The target is the flagellar assembly factor FliW from Ammoniphilus.

Target sequence: MIIITPMFGQVEVEESRVISFPNGVPGFPDSKTFVFMDLPDTSFQIMQSTEDELYFFVINPFEFFKKYEIVIPDAVIESLKIQKEEDVAIYNIVTIKDDLSQSTANMQAPIIINARSCQGKQHVLSDSKYSIRQPLFTPIAAQAVSE

Starting nanobody, numbered sequentially along the chain: QVQLQESGGGLVQAGGSLRLSCAASGNISSFLLVGWYRQAPGKERELVASIFSSGYTYYADSVKGRFTISRDNAKNTVYLQMNSLKPEDTAVYYCAAIDPAKHSGGGSGGTGMDYWGQGTQVTVSS

Co-folded model of the target and the binder:
Amino acid sequence: MIIITPMFGQVEVEESRVISFPNGVPGFPDSKTFVFMDLPDTSFQIMQSTEDELYFFVINPFEFFKKYEIVIPDAVIESLKIQKEEDVAIYNIVTIKDDLSQSTANMQAPIIINARSCQGKQHVLSDSKYSIRQPLFTPIAAQAVSE
Amino acid sequence: QVQLQESGGGLVQAGGSLRLSCAASGNISSFLLVGWYRQAPGKERELVASIFSSGYTYYADSVKGRFTISRDNAKNTVYLQMNSLKPEDTAVYYCAAIDPAKHSGGGSGGTGMDYWGQGTQVTVSS
């Protein structure tokens, strides 16, 4: 299928790459089909609507935070038809700043995707120990103090 | 408010060249992306070329090898060098940008381009 993207123009995508969000995403309940595309020369990706020009900036949280852990509830496993851990992809929505180095990610509400069933959901973690505005890039001085 | 202003359009013979300029009132180096779009009569607007803040460039297949996008931060301007022009390149050309500042206030994405220029006509006669 051909989709219209703000950043890359018309892009041909295989229908097997389209991820269904049956309940949409929070704030956009009627936006139900998305594809994920790399943003060149960055660690970010674009979660692009296939139905309009709506898009979100996202990251793979494990590339930024090696100790990030989520427990996927049985209800979410069943609704996404997850059978194998290897079929699960995780993304977190990013708030971009003027200076990209000051960008933050919502670590409390990961996007959980079953790549085999092509279904996704933004899931709010029941334990709120993670930040909704986690800095992606820690200043060197702050890192030294934490050690 | 950020304003984008295109210039350099005009009438040119097939095989000729034109250079379009997109001057910004804001700091062009702060944009994530600046792109050139075009719209021919009776057709939908299409992306022609874009340049990212990283320096990465994208070109539509129909213009690849003939058009070059570039950025001059000192002049606060993005250029589209159009060589080997064809009659099918005839369109109104628009400059547009994605501005991360529009996304920082609570938005984590956007819809379309954040700013558009007024357009400049390019006409290629055969």
């Amino acid at each position: 299928m051909i989709i219209i993207t703000p950043m890359f123009g018309q892009v041909e995508v295989e229908e097997s790459r389209v991820i269904s969000f049956p309940n949409g995403v929070p704030g956009f309940p009627d936006s139900k089909t998305f594809v994920f595309m790399d943003l060149p020369d960055t660690s970010f990706q674009i979660m692009q609507s296939t139905e309009d020009e709506l898009y979100f900036f996202v990251i793979n949280p494990f590339e930024f935070f090696k100790k990030y852990e989520i427990v996927i509830p049985d209800a979410v496993i069943e609704s996404l038809k997850i059978q194998k851990e290897e079929d699960v992809a995780i993304y977190n929505i990013v708030t971009i700043k003027d200076d990209l180095s000051q960008s933050t990610a919502n670590m409390q509400a990961p996007i959980i995707i079953n790549a085999r069933s092509c279904q996704g959901k933004q899931h709010v973690l029941s334990d709120s120990k993670y930040s909704i505005r986690q800095p992606l890039f820690t200043p060197i001085a702050a890192q030294a103090v934490s050690e | 408010q950020v304003q984008l202003q295109e210039s350099g359009g005009g009438l040119v013979q097939a095989g000729g060249s034109l250079r379009l300029s997109c001057a910004a009132s804001g700091n062009i180096s702060s944009f994530l992306l600046v792109g050139w779009y075009r719209q021919a009569p009776g057709k939908e607007r299409e992306l022609v070329a874009s340049i990212f803040s990283s320096g990465y460039t994208y070109y539509a297949d129909s213009v690849k090898g003939r058009f070059t996008i570039s950025r001059d931060n000192a002049k606060n301007t993005v250029y589209l060098q159009m060589n080997s022009l064809k009659p099918e390149d005839t369109a109104v050309y628009y400059c547009a940008a994605i501005d991360p500042a529009k996304h920082s206030g609570g938005g984590s994405g956007g819809t379309g381009m954040d700013y558009w220029g007024q357009g400049t006509q390019v006409t290629v006669s055969s």

Nothing here was measured, so all structures and effects on binding are a model's predictions.

The first design carries S108R in the binder's CDR3, and per the model it probably lowers affinity for the target. S108 makes a backbone-to-backbone hydrogen bond with target F57, whereas the arginine version has no reliable pose. A long, charged side chain may be hard to fit among the mostly hydrophobic target residues nearby.

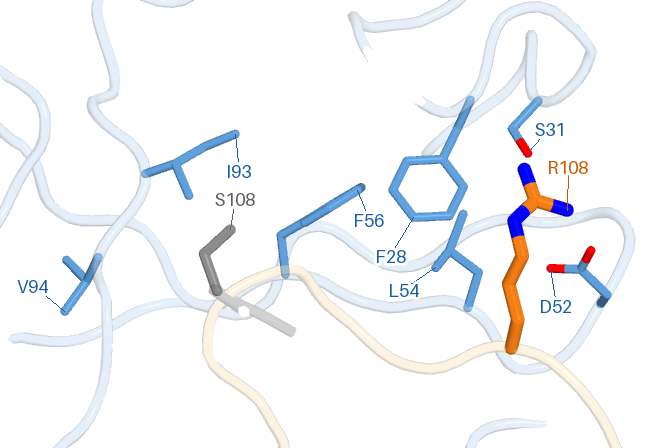
S108R laid onto the earlier pose near target F28, L54, F56, I93 and V94, with the old side chain gray, the new one orange and the target's residues blue. The close-ups each come from a single predicted structure, whose polar contacts are dashed; only those that persist from model to model count as bonds in the text.

Predicted binding with S104T, also in CDR3, worsens. The serine has no lasting contact with the target, and the threonine variant cannot be placed with confidence, so the contacts don't explain the loss.

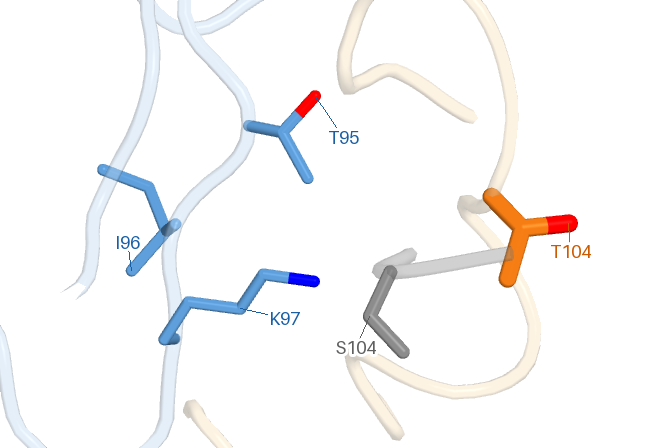
S104T with target T95, I96 and K97.

Introduce A101Y/G107T in CDR3 and what you get is a predicted decline in binding. Originally A101 only grazes target D98, and G107 grazes target T95. Both swaps add bulk to the loop, but with no dependable pose and neither tried alone, the blame can't be assigned. The starting sequence stays.

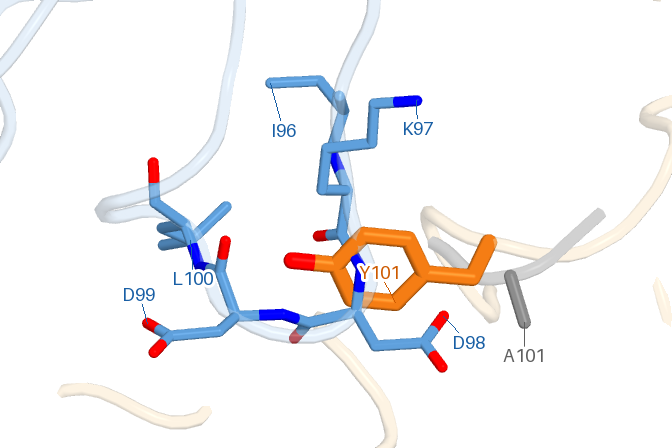
A101Y laid onto the earlier pose, beside the target stretch from I96 to L100.

The complex with the binder bearing T111R is likely tighter, in the model, than with the starting design. In CDR3, T111 simply rests against target E53. Arginine keeps that contact, adds packing against target L54 and forms a salt bridge with target D52. A long, positive side chain seems well matched to this acidic loop, and T111R is carried forward.

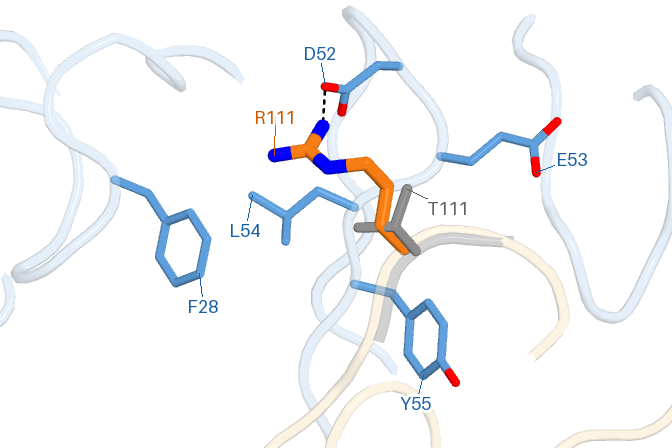
T111R with target D52, E53, L54 and Y55.

Per the model, adding Y58H in CDR2 probably boosts affinity. In the T111R design, the tyrosine only brushes target F8, while histidine packs against it and hydrogen bonds to its backbone. Binder S50 also gains a hydrogen bond to the backbone of target M7, and binder F52 reaches target P40. The smaller ring may let CDR2 settle closer. T111R/Y58H is now the best design so far.

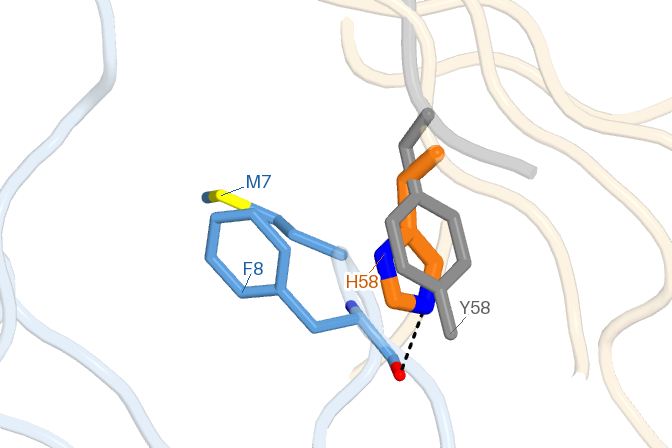
Y58H beside target M7 and F8.

Binding with S30H in CDR1 is predicted to hold about level. Serine and histidine both lie against target D98, and the ring finds no additional partner, which may be why the extra size buys nothing. S30 stays.

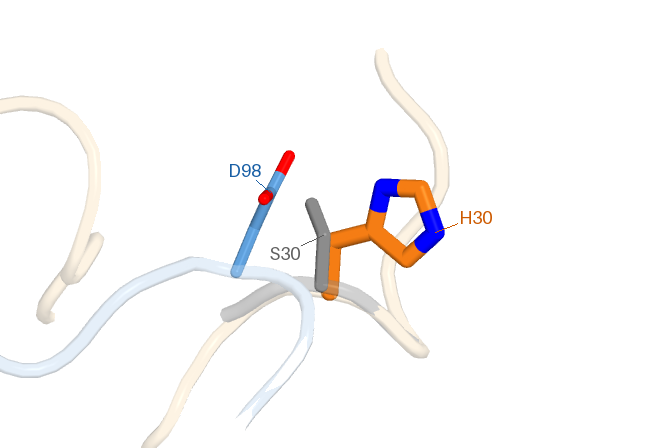
S30H next to target D98.

Put F52L into CDR2 and you get a decline in computed binding. The phenylalanine spans target M7, F8, L39 and P40, bridging two hydrophobic loop segments. Leucine holds on to L39 alone, and a new contact between binder Y56 and target D41 evidently doesn't compensate. The site appears to need the breadth of the ring as well as its hydrophobicity.

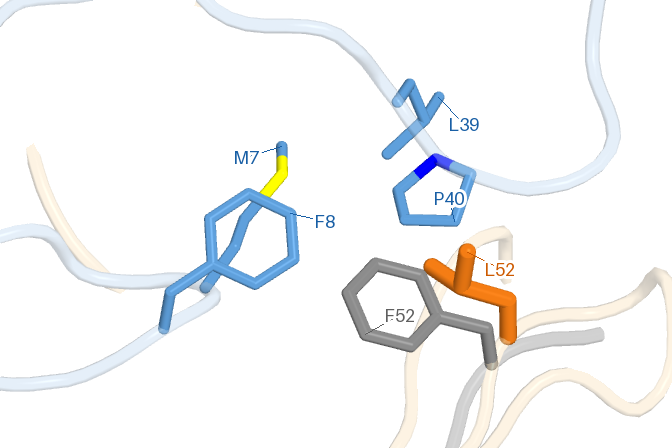
F52L among target M7, F8, L39 and P40.

With S50Y in CDR2, the modelled complex is likely far looser than with the best design so far. The small serine hydrogen bonds to the backbone of target M7, and the tyrosine variant yields no trustworthy pose. Tyrosine has a hydroxyl too, but carries it at the end of a large ring that presumably has no room so near the target's main chain.

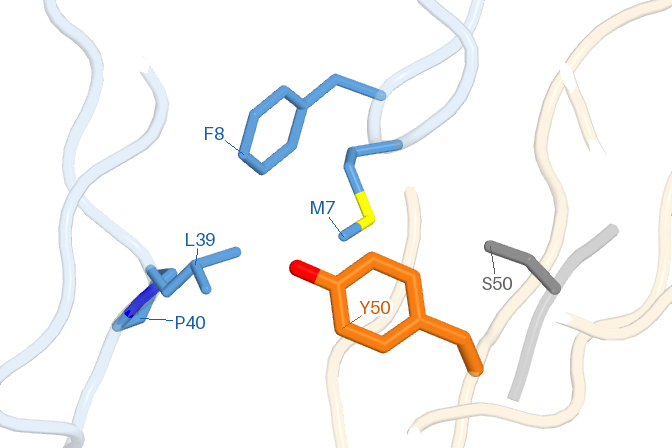
S50Y with target M7, F8, L39 and P40.

According to the model, R111F in CDR3 probably lowers affinity. Phenylalanine still lies along target D52, E53 and L54, but cannot make the salt bridge to D52, and binder F52 loses touch with target P40. This suggests that arginine's value lies in its charge more than its bulk, and R111 stays.

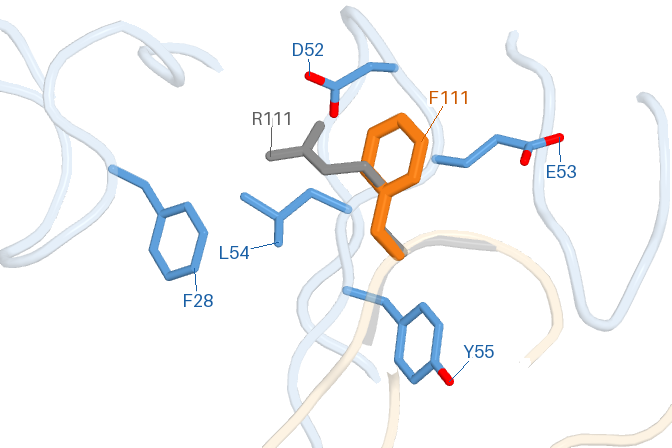
R111F with target D52, E53, L54 and Y55.

Predicted binding with F52G/G112I worsens sharply, and no pose is reliable. The CDR2 swap removes the ring that covers target M7, F8, L39 and P40. The CDR3 swap puts a branched side chain on a residue whose backbone hydrogen bonds to that of target E53. Either could be damaging, and this design doesn't separate them.

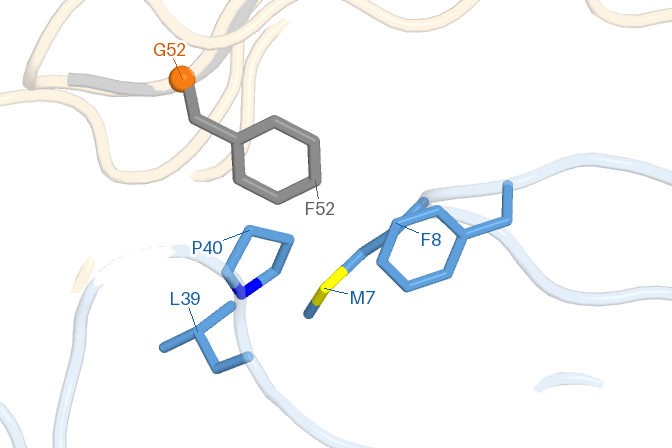
F52G laid onto the earlier pose, near target M7, F8, L39 and P40.

Make the CDR1 swaps S29T/L33Y and the expected result is weaker binding. Position 29 has no persistent target contact with either side chain. Y33 keeps the leucine's packing against target M7 and adds a hydrogen bond to its backbone, while binder F52 loses target P40. The larger ring may nudge CDR2, though S29T can't be ruled out. A new hydrogen bond does not guarantee a better design.

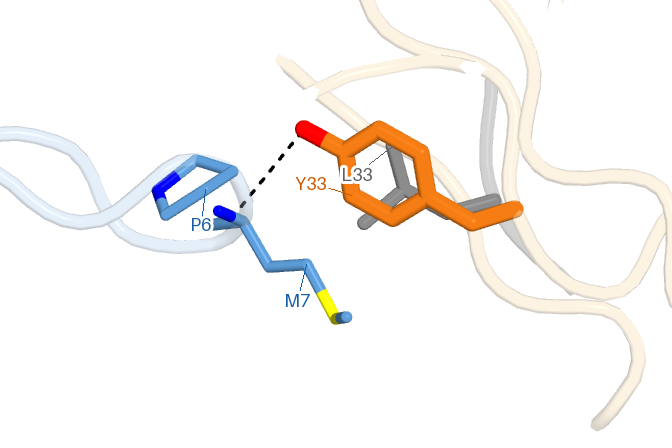
L33Y beside target P6 and M7.

The complex formed with L32A/G107L is predicted to be tighter than with the best design so far. In CDR1, L32 gives up its contacts with target L39 and F57 on becoming alanine. In CDR3, where G107 only skimmed target T95, leucine now packs against target F57 and makes a backbone-to-backbone hydrogen bond with target I96.

Binder F52 also shifts from target F8 and P40 to T42, F44 and F57, and binder I98 lets go of target M7. It looks as though trimming one loop makes room for the others around F57, but neither swap can be credited alone. Both are carried forward with T111R/Y58H.

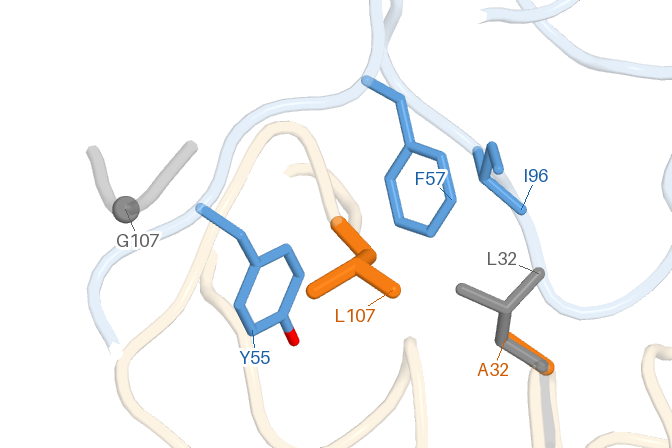
L32A/G107L with the old binder laid onto the new pose, near target Y55, F57 and I96.

Per the model, G109A in CDR3 probably does not alter affinity. Glycine makes only glancing contact with target Y55 and F56, while alanine packs against target F28 and F56. Binder I98 regains target M7 and binder A101 meets target D98, but binder F52 trades target T42, F44 and F57 for F8. The gains and losses may cancel, and the swap is not kept.

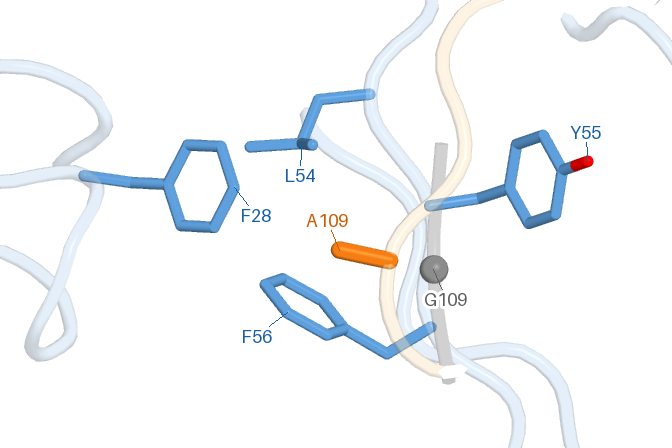
G109A with target F28, L54, Y55 and F56.

Computed binding with S108A in CDR3 holds. Serine pairs its backbone with target F57 and rests on target T95, whereas alanine is only in light contact with these and their neighbors. Binder L107 meanwhile gains packing against target I96, perhaps making up the difference. The hydroxyl seems dispensable, but with no gain S108 stays.

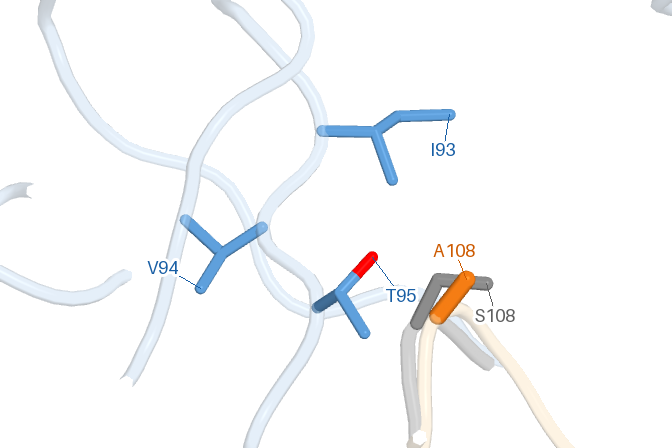
S108A beside target I93, V94 and T95.

Introduce Y56F in CDR2 and what you get is a drop in predicted binding. Tyrosine contacts target M7 and P40, and phenylalanine keeps only P40. Binder F52 again leaves target T42, F44 and F57 for F8, while binder I98 and M113 pick up target M7 and P6, respectively. The hydroxyl may help position CDR2, but it has no evident hydrogen bond to the target, and G109A tolerates the same F52 shift, so the explanation is incomplete.

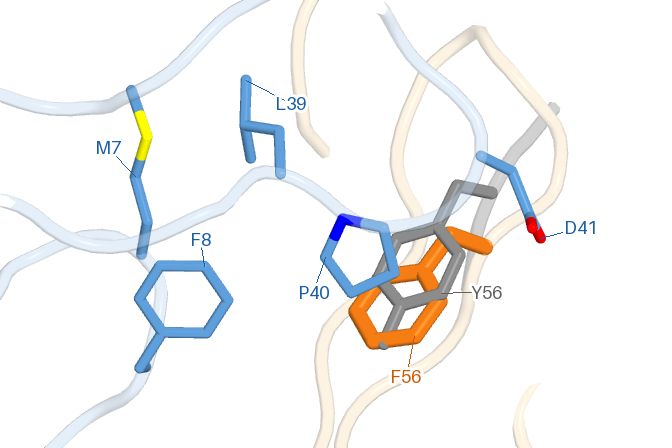
Y56F with target M7, F8, L39, P40 and D41.

The modelled complex with G110L in CDR3 is likely much looser than with the best design so far. Locally little seems amiss, since the backbone hydrogen bond with target Y55 survives and leucine adds packing on that residue. Elsewhere, binder S30, P100 and L107 lose their packing against target D98, I96 and F57, respectively. New contacts with target F8, K97 and I96, from binder Y56, G105 and L107, don't rescue it. Making room for the leucine plausibly pushes the loop out of its preferred seat.

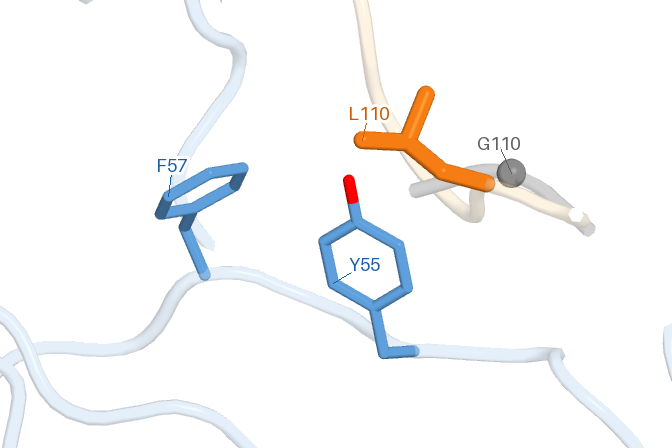
G110L near target Y55 and F57.

By the model's account, the combination S108A/G110L probably lowers affinity a great deal. L110 again bonds to and packs against target Y55, but position 108 loses its backbone bond with target F57. Binder L107 comes off F57 too, and R111 off target E53, although binder Y56 gains target F8. Since S108A alone is about neutral and G110L alone is very costly, the leucine is the likely cause.

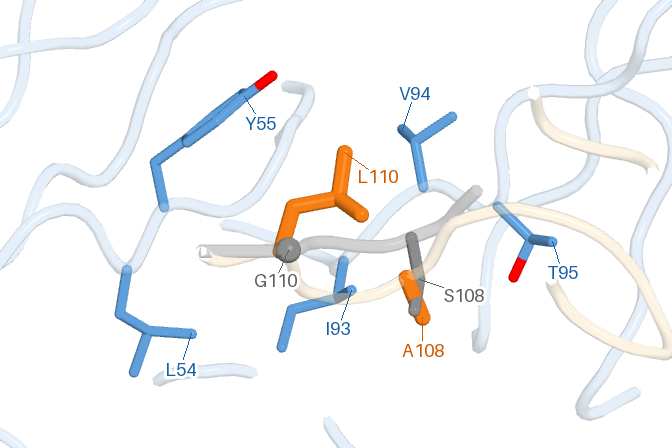
S108A/G110L with target L54, Y55, I93, V94 and T95.

Binding with L107W in CDR3 is predicted to worsen. Tryptophan retains the contact with target F57 and the backbone bond with target I96, and adds packing against target Y55 and I96. Binder Y56 gains target F8, but binder G112 loses its backbone hydrogen bond with target E53. The big ring may win local contact at the expense of pairing farther along the loop, so L107 stays.

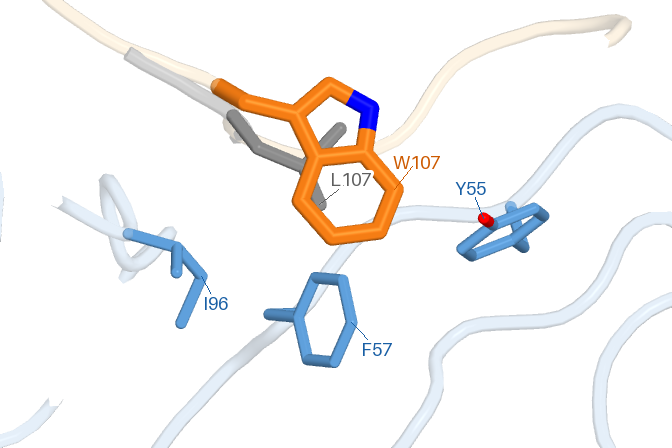
L107W with target Y55, F57 and I96.

The best design overall is L32A/Y58H/G107L/T111R. It is predicted to bind far better than the start, and its interface is modelled with confidence.

Final sequence: QVQLQESGGGLVQAGGSLRLSCAASGNISSFALVGWYRQAPGKERELVASIFSSGYTHYADSVKGRFTISRDNAKNTVYLQMNSLKPEDTAVYYCAAIDPAKHSGGLSGGRGMDYWGQGTQVTVSS

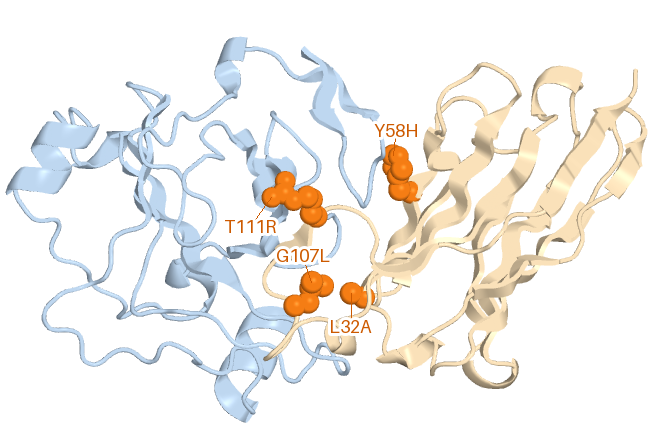
The whole final complex, with the target pale blue, the binder pale orange and the side chains of L32A/Y58H/G107L/T111R as orange spheres.

For this target, the predictions favor a CDR3 that runs backbone to backbone along FliW, with binder L107, S108, G110 and G112 hydrogen bonding to target I96, F57, Y55 and E53, respectively. The middle of that stretch does best with small residues: alanine is tolerated at 108 or 109, and 110 is best left as glycine. On either side, the model prefers a leucine at 107 against target F57, tested together with alanine at 32, and a positive arginine at 111 to meet target D52.

CDR2 carries the other main part of the interface. The favored set is an aromatic F52 on the largely hydrophobic patch around target M7, L39, F44 and F57, a small S50 and a compact H58 hydrogen bonding to the backbone of target M7 and F8, and a tyrosine at 56 against target M7 and P40.

The predictions argue against shrinking binder F52, removing the hydroxyl from Y56 or the charge from R111, enlarging L107 to tryptophan, and putting bulky side chains at 50, 108 or 110. Extra contact at the swapped position often comes with losses elsewhere, so judge each swap by what happens across the whole interface.